The target is a bacterial PsbP C-terminal domain-containing protein.

Target sequence: MQKIKYILVFIFVLSLCKYSFSQKGFEFTDDSYKFKITFSEGWQKPKTEETDNKDVKSYNFSKKNDSSNTIMILAFKFQTIKKLDDFIYVLEKDASLNIPPKSGDFASMDAGNYEYKSVMYKDKNFTELIYYYVTKVEKAEENYAYMIRLISSKYNTKIENSFKDIVNSFKPQIQ

Starting binder: MNENLSPIERLANWYTEEVIDAYLEFQRLLDRYIAQAPGEPTEEQEYEYVQLAIQELHQRRRARLRQVLGQQ

The predicted pose of the binder on its target:
Amino acid sequence: MQKIKYILVFIFVLSLCKYSFSQKGFEFTDDSYKFKITFSEGWQKPKTEETDNKDVKSYNFSKKNDSSNTIMILAFKFQTIKKLDDFIYVLEKDASLNIPPKSGDFASMDAGNYEYKSVMYKDKNFTELIYYYVTKVEKAEENYAYMIRLISSKYNTKIENSFKDIVNSFKPQIQ
Amino acid sequence: MNENLSPIERLANWYTEEVIDAYLEFQRLLDRYIAQAPGEPTEEQEYEYVQLAIQELHQRRRARLRQVLGQQ
């Protein structure tokens, strides 16, 4: 009788472990554009499109049963733009076209082999978090640039934390 | 492709297209400046052409915006 009780507790504990492991999402890797990123549970494999010259590729991620959140990535084989601010300037809309309006200033980080800036745009309808990255490999023909745009129409602390976790997992694979 | 997308997914697709179009327009402008150069540009000249292409890109975008908003 006591042995059966311990067996049931052990099976229950094992079930909890399996449940925890099965909640993980997936790691997405692109060997051509040299990056990896990890998505939490519910996010799906991206719809991708590449330009004819194979210099730019888009990745549009959606979350199953979630019409309020999406993530897009643009990856660039960096050929002529060598400075992060010039990259941002090409891709950023004119301020008069930016809906929603900018919320705060650009935040900057230097990670040695790459640098990035982030910015938030927010109004009553939706929030956008944008991260711009440029790699710093000595050989220019091996450098890459990225834009990650995270969009929510129901932005809250739970979504913010989820977006932060996803973005913090983003790694250029330039080593 | 788009018929089963949520409104926010459609916005993301539209924005993807707009950003790629802006980048490709920049590339065309840069190529034009390089092609009009009297010889092979130095690194400093190439950077100047990059700045000119960026300036022209934004002038075109502002002109397009003024056309739309100026009709109001």
């Amino acid at each position: 009788m006591q042995k059966i009780k311990y067996i049931l507790v052990f099976i229950f504990v094992l079930s909890l472990c399996k449940y925890s492991f099965s909640q993980k999402g997936f790691e997405f890797t692109d060997d051509s554009y040299k990056f990896k990123i990890t998505f939490s549970e519910g996010w799906q494999k991206p719809k991708t499109e590449e330009t004819d010259n194979k210099d730019v590729k888009s990745y549009n991620f959606s979350k199953k049963n979630d019409s309020s959140n999406t993530i897009m990535i643009l990856a660039f084989k960096f050929q002529t733009i060598k400075k992060l601010d010039d990259f941002i300037y090409v891709l950023e809309k004119d301020a008069s076209l930016n809906i929603p309006p900018k919320s705060g200033d650009f935040a900057s980080m230097d990670a040695g082999n790459y640098e990035y800036k982030s910015v938030m745009y927010k109004d009553k309808n939706f929030t956008e978090l944008i991260y711009y990255y440029v790699t710093k490999v000595e050989k220019a023909e091996e450098n890459y640039a990225y834009m990650i745009r995270l969009i929510s129409s129901k932005y809250n602390t739970k979504i913010e934390n989820s977006f932060k976790d996803i973005v913090n997992s983003f790694k250029p694979q330039i080593q | 492709m788009n018929e089963n997308l949520s409104p926010i997914e459609r916005l993301a697709n539209w924005y993807t297209e707009e950003v790629i179009d802006a980048y490709l327009e920049f590339q065309r402008l840069l190529d034009r400046y390089i092609a009009q150069a009297p010889g092979e540009p130095t690194e400093e000249q190439e950077y100047e052409y990059v700045q000119l292409a960026i300036q022209e890109l934004h002038q075109r975008r502002r002109a397009r915006l003024r056309q739309v908003l100026g009709q109001q």

What each change does is inferred from a computer model of the complex, so every structure and outcome here is predicted, not measured.

Our first candidate changes threonine 16 to serine and arginine 61 to methionine, and the binder is predicted to bind more loosely. In its first helix, Thr16 hydrogen-bonds to the target's Asn60, which serine only grazes despite keeping a hydroxyl. In its second helix, position 61 makes little contact either way. We can't divide the blame, and we keep the starting design.

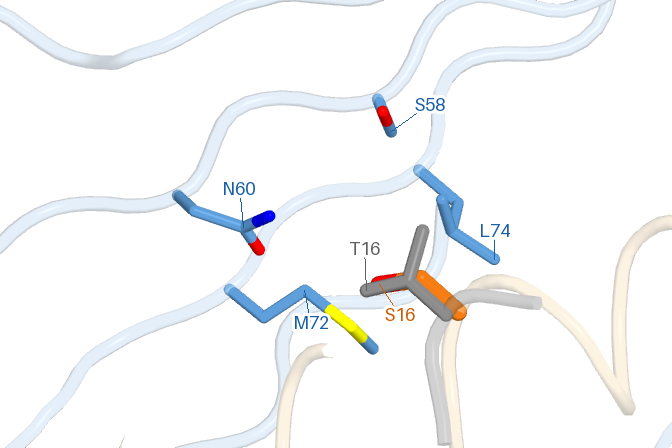
Threonine 16 to serine near the target's Asn60, Met72 and Leu74, with the old side chain gray, the new one orange and target residues blue. Throughout, dashed lines are the polar contacts of just the one model drawn; some don't hold up in repeat predictions, and the text doesn't count them.

With isoleucine 8 to serine and alanine 12 to tyrosine in place, the binder is predicted to fall far short of the best design so far. Early in the first helix, Ile8 nestles against a target patch that includes Ser68, Thr70 and Ile151. Small, polar serine gives that up, and the bulky tyrosine finds little to hold. Hydrogen bonds to the target's Ser62 and Asn60 also vanish.

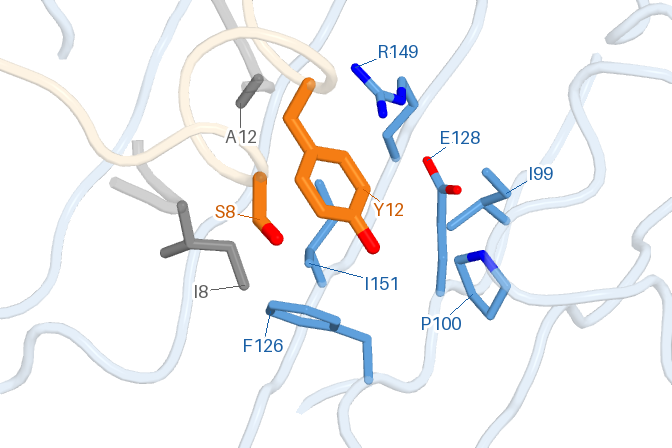
Isoleucine 8 to serine and alanine 12 to tyrosine near the target's Phe126, Arg149 and Ile151, with the old binder laid onto the new pose.

If the binder takes on alanine 22 to isoleucine and histidine 58 to leucine, its modelled engagement will likely be impaired. Isoleucine adds packing against the target's Val90. But His58, in the second helix, hydrogen-bonds to the backbone of the target's Tyr89, and leucine can only lean on that residue. The lost bond may outweigh the new packing.

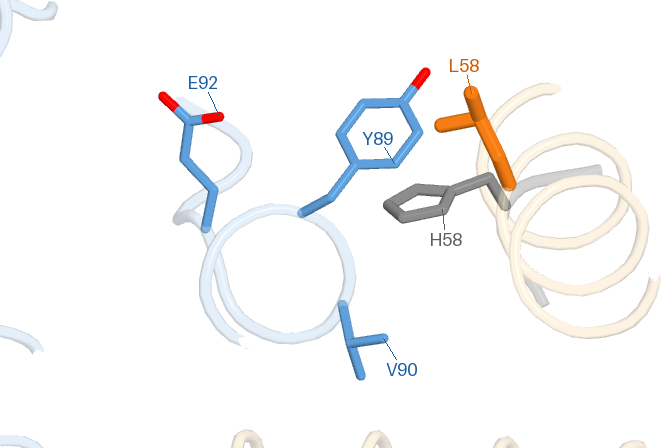
Histidine 58 to leucine beside the target's Tyr89 and Val90.

After isoleucine 8 to proline and leucine 24 to tyrosine, the modelled binder holds on more tightly than the best design so far. Proline, well suited to a helix's first turn, keeps much of isoleucine's patch and adds the target's Asn69 and Phe126. Leu24 has no steady partner, whereas tyrosine packs against and hydrogen-bonds to the target's Thr51 and Asp55. Either change could be responsible, and we carry both forward.

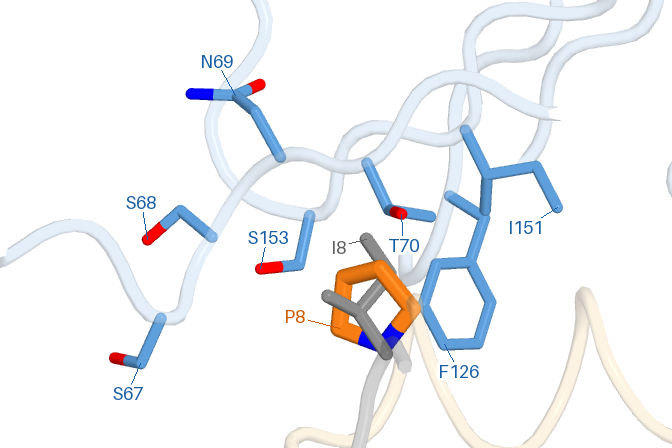
Isoleucine 8 to proline among the target's Ser68, Asn69, Thr70, Phe126 and Ile151.

Think of the next pair, leucine 11 to phenylalanine and alanine 22 to serine, as a predicted downgrade. The larger ring reaches the target's Pro100 and Glu128, and serine hydrogen-bonds to the backbone of its Val90. However, the binder's Tyr15 loses its contact with Met72 and its hydrogen bond to Glu128, so the ring may be crowding a useful neighbour.

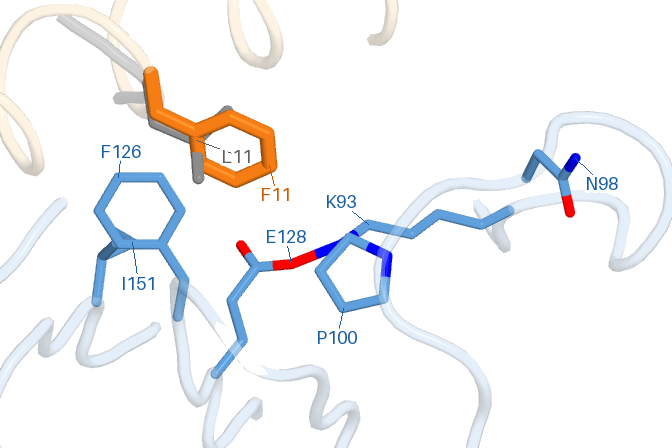
Leucine 11 to phenylalanine near the target's Pro100, Phe126, Glu128 and Ile151.

After leucine 57 to phenylalanine and leucine 65 to methionine, both in the second helix, the binder is expected to bind as before. Position 57 still rests on the target's Val90, while 65 trades the target's Ala95 for Leu97. Greasy side chains replace greasy ones, and we keep neither change.

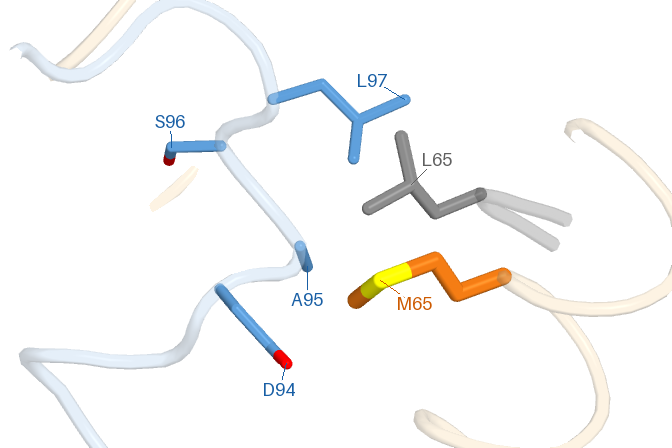
Leucine 65 to methionine beside the target's Ala95 and Leu97.

With leucine 11 to aspartate and glutamate 18 to tryptophan, the binder is predicted to underperform badly. Leu11 covers the target's hydrophobic Phe126 and Ile151. Aspartate instead pairs with its Arg149, but sits close to the like-charged Glu128. Tryptophan reaches the target's Leu97 at the cost of Glu18's salt bridge to Lys93. Both swaps plausibly give up more than they gain.

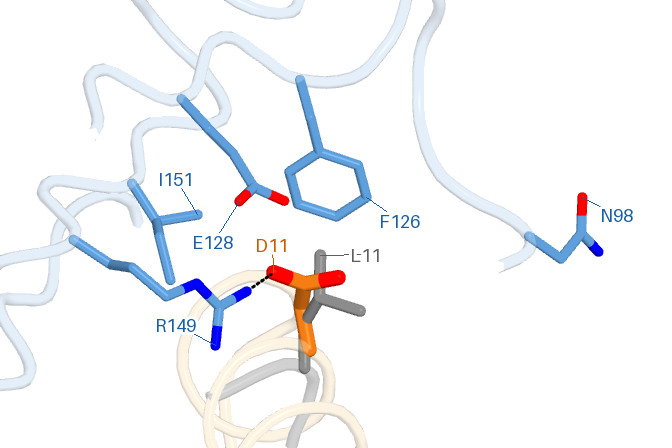
Leucine 11 to aspartate among the target's Phe126, Glu128, Arg149 and Ile151.

Give the binder glutamate 9 to serine and phenylalanine 26 to methionine, and its predicted engagement is severely impaired. Position 9 moves its hydrogen bond from the target's Ser62 to Thr70, and the binder's Pro8, Leu11 and Tyr15 each lose some packing. Further along that helix, methionine meets the target's Ile81 and Val90 just as the ring does, though perhaps less snugly.

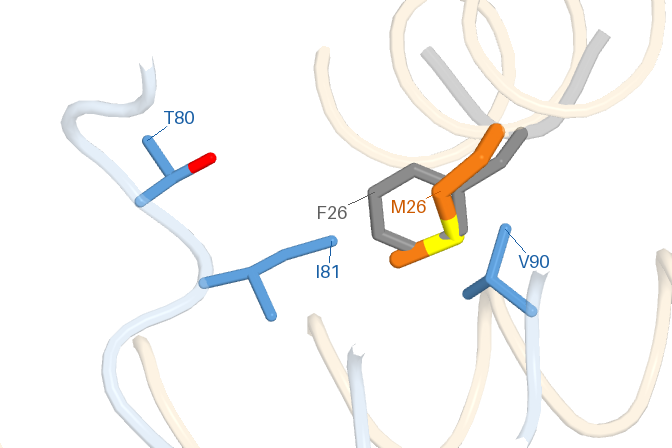
Phenylalanine 26 to methionine against the target's Ile81 and Val90.

After threonine 16 to alanine and tyrosine 47 to aspartate, the binder is expected to hold on about as tightly as the best design so far. Thr16 now only brushes the target, so alanine has little to lose. In the second helix, Tyr47's hydrogen bond and packing with the target's Lys83 go, perhaps offset by the binder's Val50 settling against Asp86. We leave both changes behind.

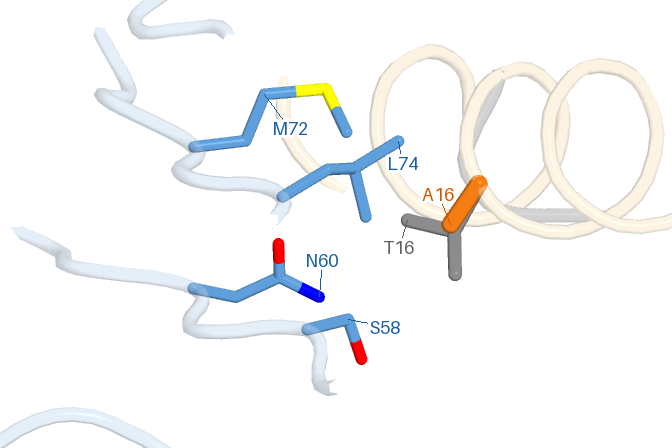
Threonine 16 to alanine near the target's Ser58, Asn60, Met72 and Leu74.

Think of phenylalanine 26 to methionine together with arginine 61 to methionine as a major downgrade in predicted binding. Position 26 again keeps its partners. Arg61 now lies against the target's Lys93 despite their shared positive charge, and methionine removes that repulsion but finds no lasting contact. Both candidates with Met26 fare very poorly, which hints that the ring matters, although neither isolates it.

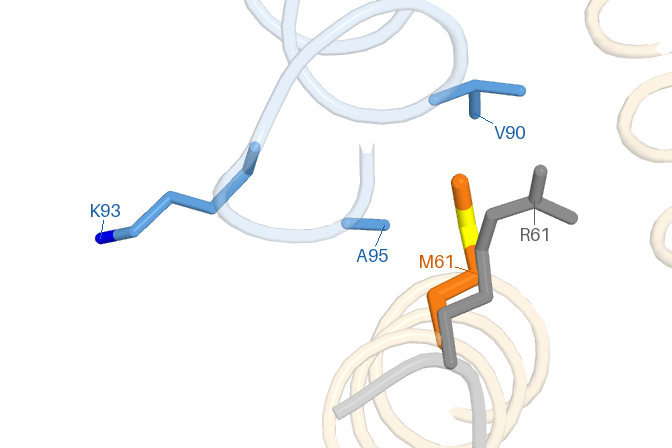
Arginine 61 to methionine near the target's Val90, Lys93 and Ala95.

After tyrosine 15 to asparagine and arginine 61 to aspartate, the binder is predicted to bind far more loosely. Tyr15, in the first helix, spreads across the target's Met72, Ile99 and Ile151 and hydrogen-bonds to Glu128 and Arg149. Asparagine is probably too short for that double job. Aspartate might seem a good match for the target's Lys93, but the model cannot place this binder reliably, so we can't inspect the new contacts.

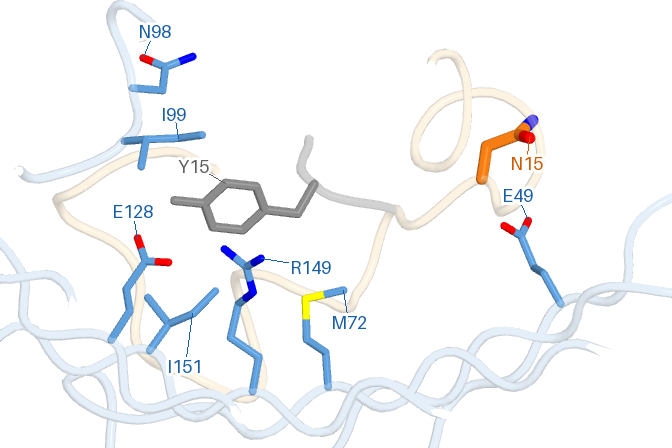
Tyrosine 15 to asparagine near the target's Met72, Glu128 and Arg149, with the variant laid onto the earlier design's pose.

With leucine 5 to tyrosine and isoleucine 20 to glycine, the modelled binder appears far weaker than the best design so far. Again its placement is uncertain. Leu5, in the opening loop, has no steady partner, while Ile20 sits on the target's Thr51 and Val56. Glycine is the likelier culprit, since it removes that side chain and tends to destabilize helices.

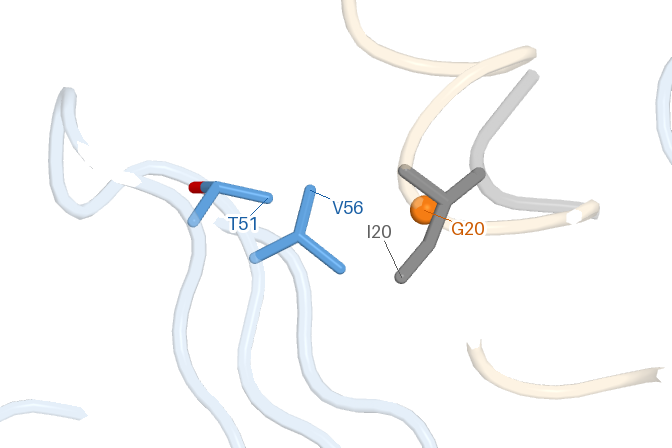
Isoleucine 20 to glycine beside the target's Thr51 and Val56.

If the binder takes on glutamate 3 to lysine and arginine 62 to histidine, its engagement is expected to be preserved. Yet Glu3, in the opening loop, loses its salt bridge to the target's Lys47, and Arg62, in the second helix, loses its bridge to Asp94. Perhaps water competes well for these charges. We keep neither change.

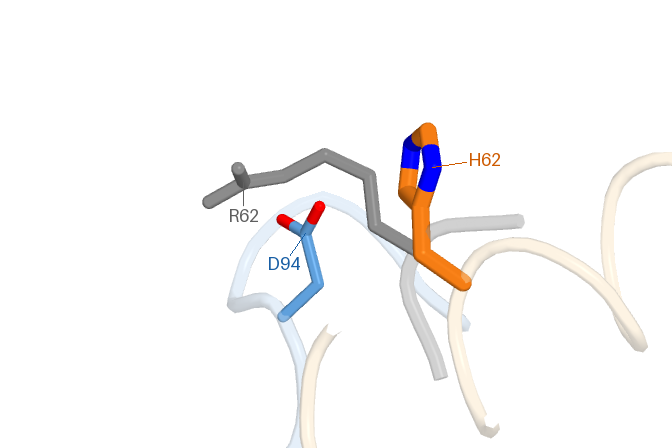
Arginine 62 to histidine beside the target's Asp94.

After alanine 12 to serine and arginine 61 to isoleucine, the binder is predicted to hold on much more loosely, with no dependable pose. Ala12 tucks against the target's Met72, where a hydroxyl may be unwelcome, and branched isoleucine may not reach Lys93 as arginine does. Without new contacts to examine, these remain guesses.

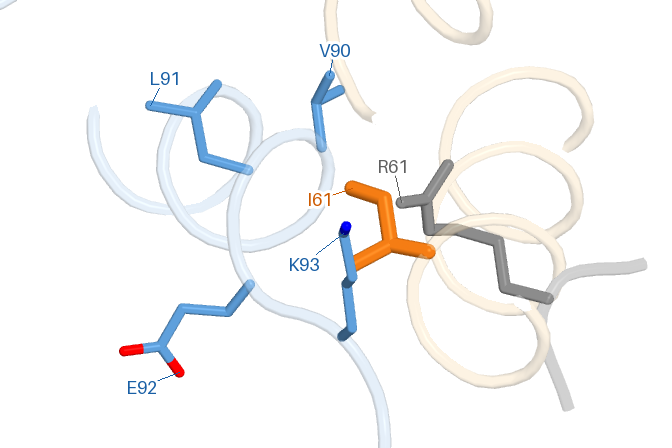
Arginine 61 to isoleucine near the target's Val90 and Lys93, with the variant laid onto the earlier design's pose.

Think of tyrosine 24 to serine and glutamine 51 to histidine as a step down in predicted binding. In the second helix, histidine preserves glutamine's hydrogen bond to the target's Asp86. Serine, though, is too short to keep tyrosine's hold on the target's Thr51 and Asp55, and the salt bridge from the binder's Glu18 also goes. This suggests Tyr24 earns its place.

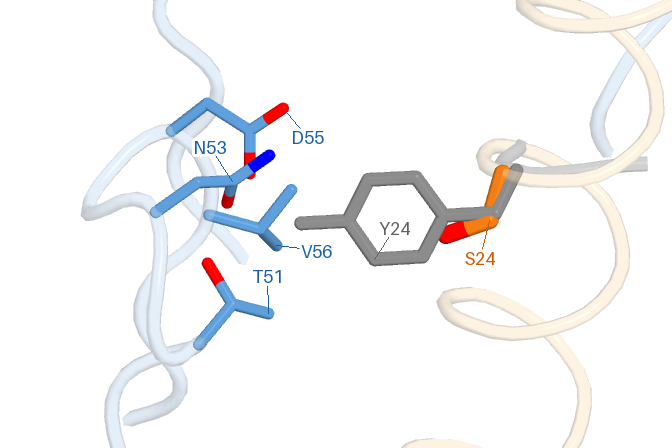
Tyrosine 24 to serine near the target's Thr51 and Asp55.

After valine 19 to serine and arginine 61 to tyrosine, the binder is predicted to bind more tightly. Serine gives up most of valine's packing on the target's Leu74 and Leu91, though the binder's Thr16 now meets Leu74. Tyrosine removes the charge conflict with the target's Lys93 and lies across Lys93, Asp94 and Leu97. That broad ring, which methionine, aspartate and isoleucine lack, probably explains the gain. We carry both changes forward.

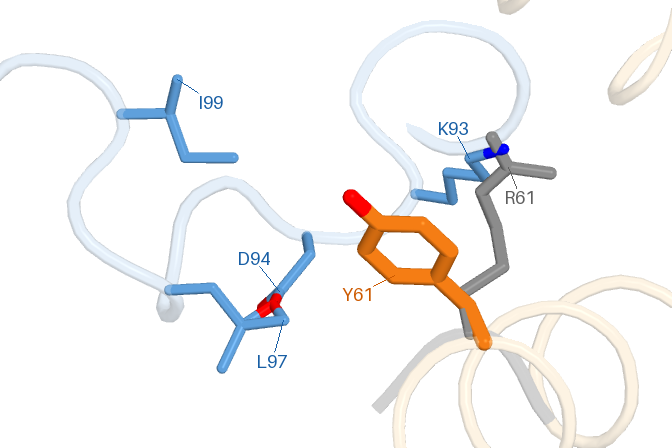
Arginine 61 to tyrosine against the target's Lys93, Asp94 and Leu97.

With proline 7 to glutamine and glutamate 9 to tyrosine, the binder is predicted to match the best design so far. Glutamine stays on the target's Phe126. Tyrosine exchanges the hydrogen bond to the target's Ser62 for packing on Asn60, Ser62 and Thr70, plus a backbone hydrogen bond to Thr70. The binder's Pro8 and Thr16 lose some contact, so gains and losses may cancel. Neither change stays.

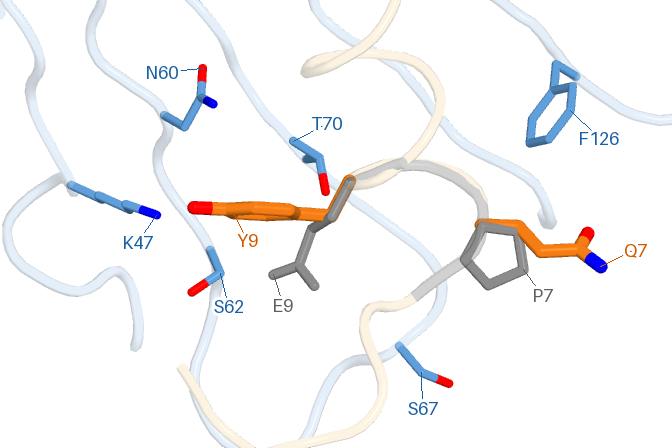
Glutamate 9 to tyrosine and proline 7 to glutamine near the target's Asn60, Ser62, Thr70 and Phe126.

If the binder takes on alanine 12 to histidine and tyrosine 23 to phenylalanine, its computed engagement is impaired. Phenylalanine keeps tyrosine's packing on the target's Asp55, Val56, Phe76 and Phe78. Histidine touches more of the target than alanine does, including Thr70 and Arg149, but the binder's Glu9 loses its bond to Ser62. Position 12 may be short of room, though the contacts don't settle it.

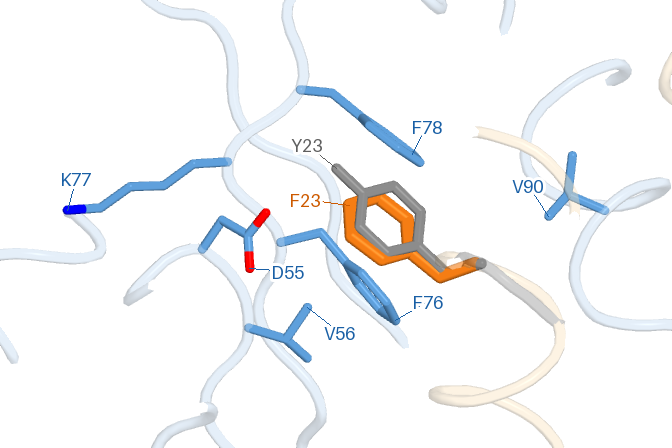
Tyrosine 23 to phenylalanine among the target's Asp55, Val56, Phe76 and Phe78.

The best design overall therefore carries Pro8, Ser19, Tyr24 and Tyr61. It is predicted to bind far better than the starting design, with a confidently modelled interface.

Final binder: MNENLSPPERLANWYTEESIDAYYEFQRLLDRYIAQAPGEPTEEQEYEYVQLAIQELHQRYRARLRQVLGQQ

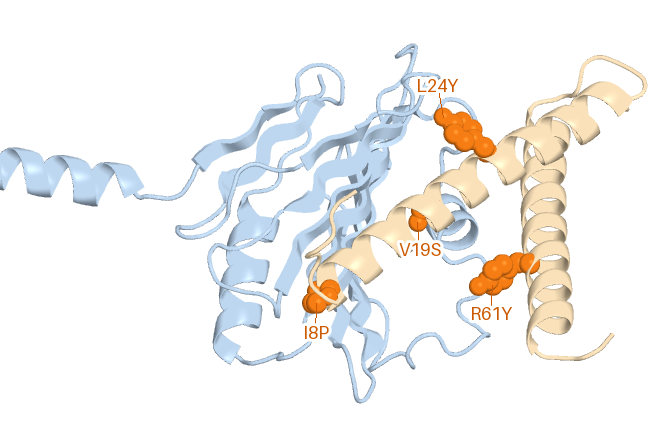
The final complex, with the target pale blue, the binder pale orange and side chains that differ from the start as orange spheres.

So what does this target want? Since the changes come in pairs, each lesson is an inference. The predictions favor a first helix that starts with compact, nonpolar side chains: Pro8 and Leu11 against the target's Phe126 and Ile151, and a small Ala12 against its Met72. Further along, they favor Tyr15 bonding to the target's Glu128 and Arg149, Ile20 and Tyr23 over its Val56, Tyr24 reaching its Thr51 and Asp55, and Phe26 on its Ile81 and Val90. In the second helix, they favor a hydrogen-bond donor at 58 for the backbone of the target's Tyr89, and an uncharged aromatic ring at 61 across its Lys93 and Leu97.

Binder positions 3, 47, 57, 62 and 65 look more forgiving. The predictions argue against shrinking the side chains at 15, 20 and 24, adding bulk at 11 or 12, putting a charge at 11, or trading the ring at 26 for a flexible chain.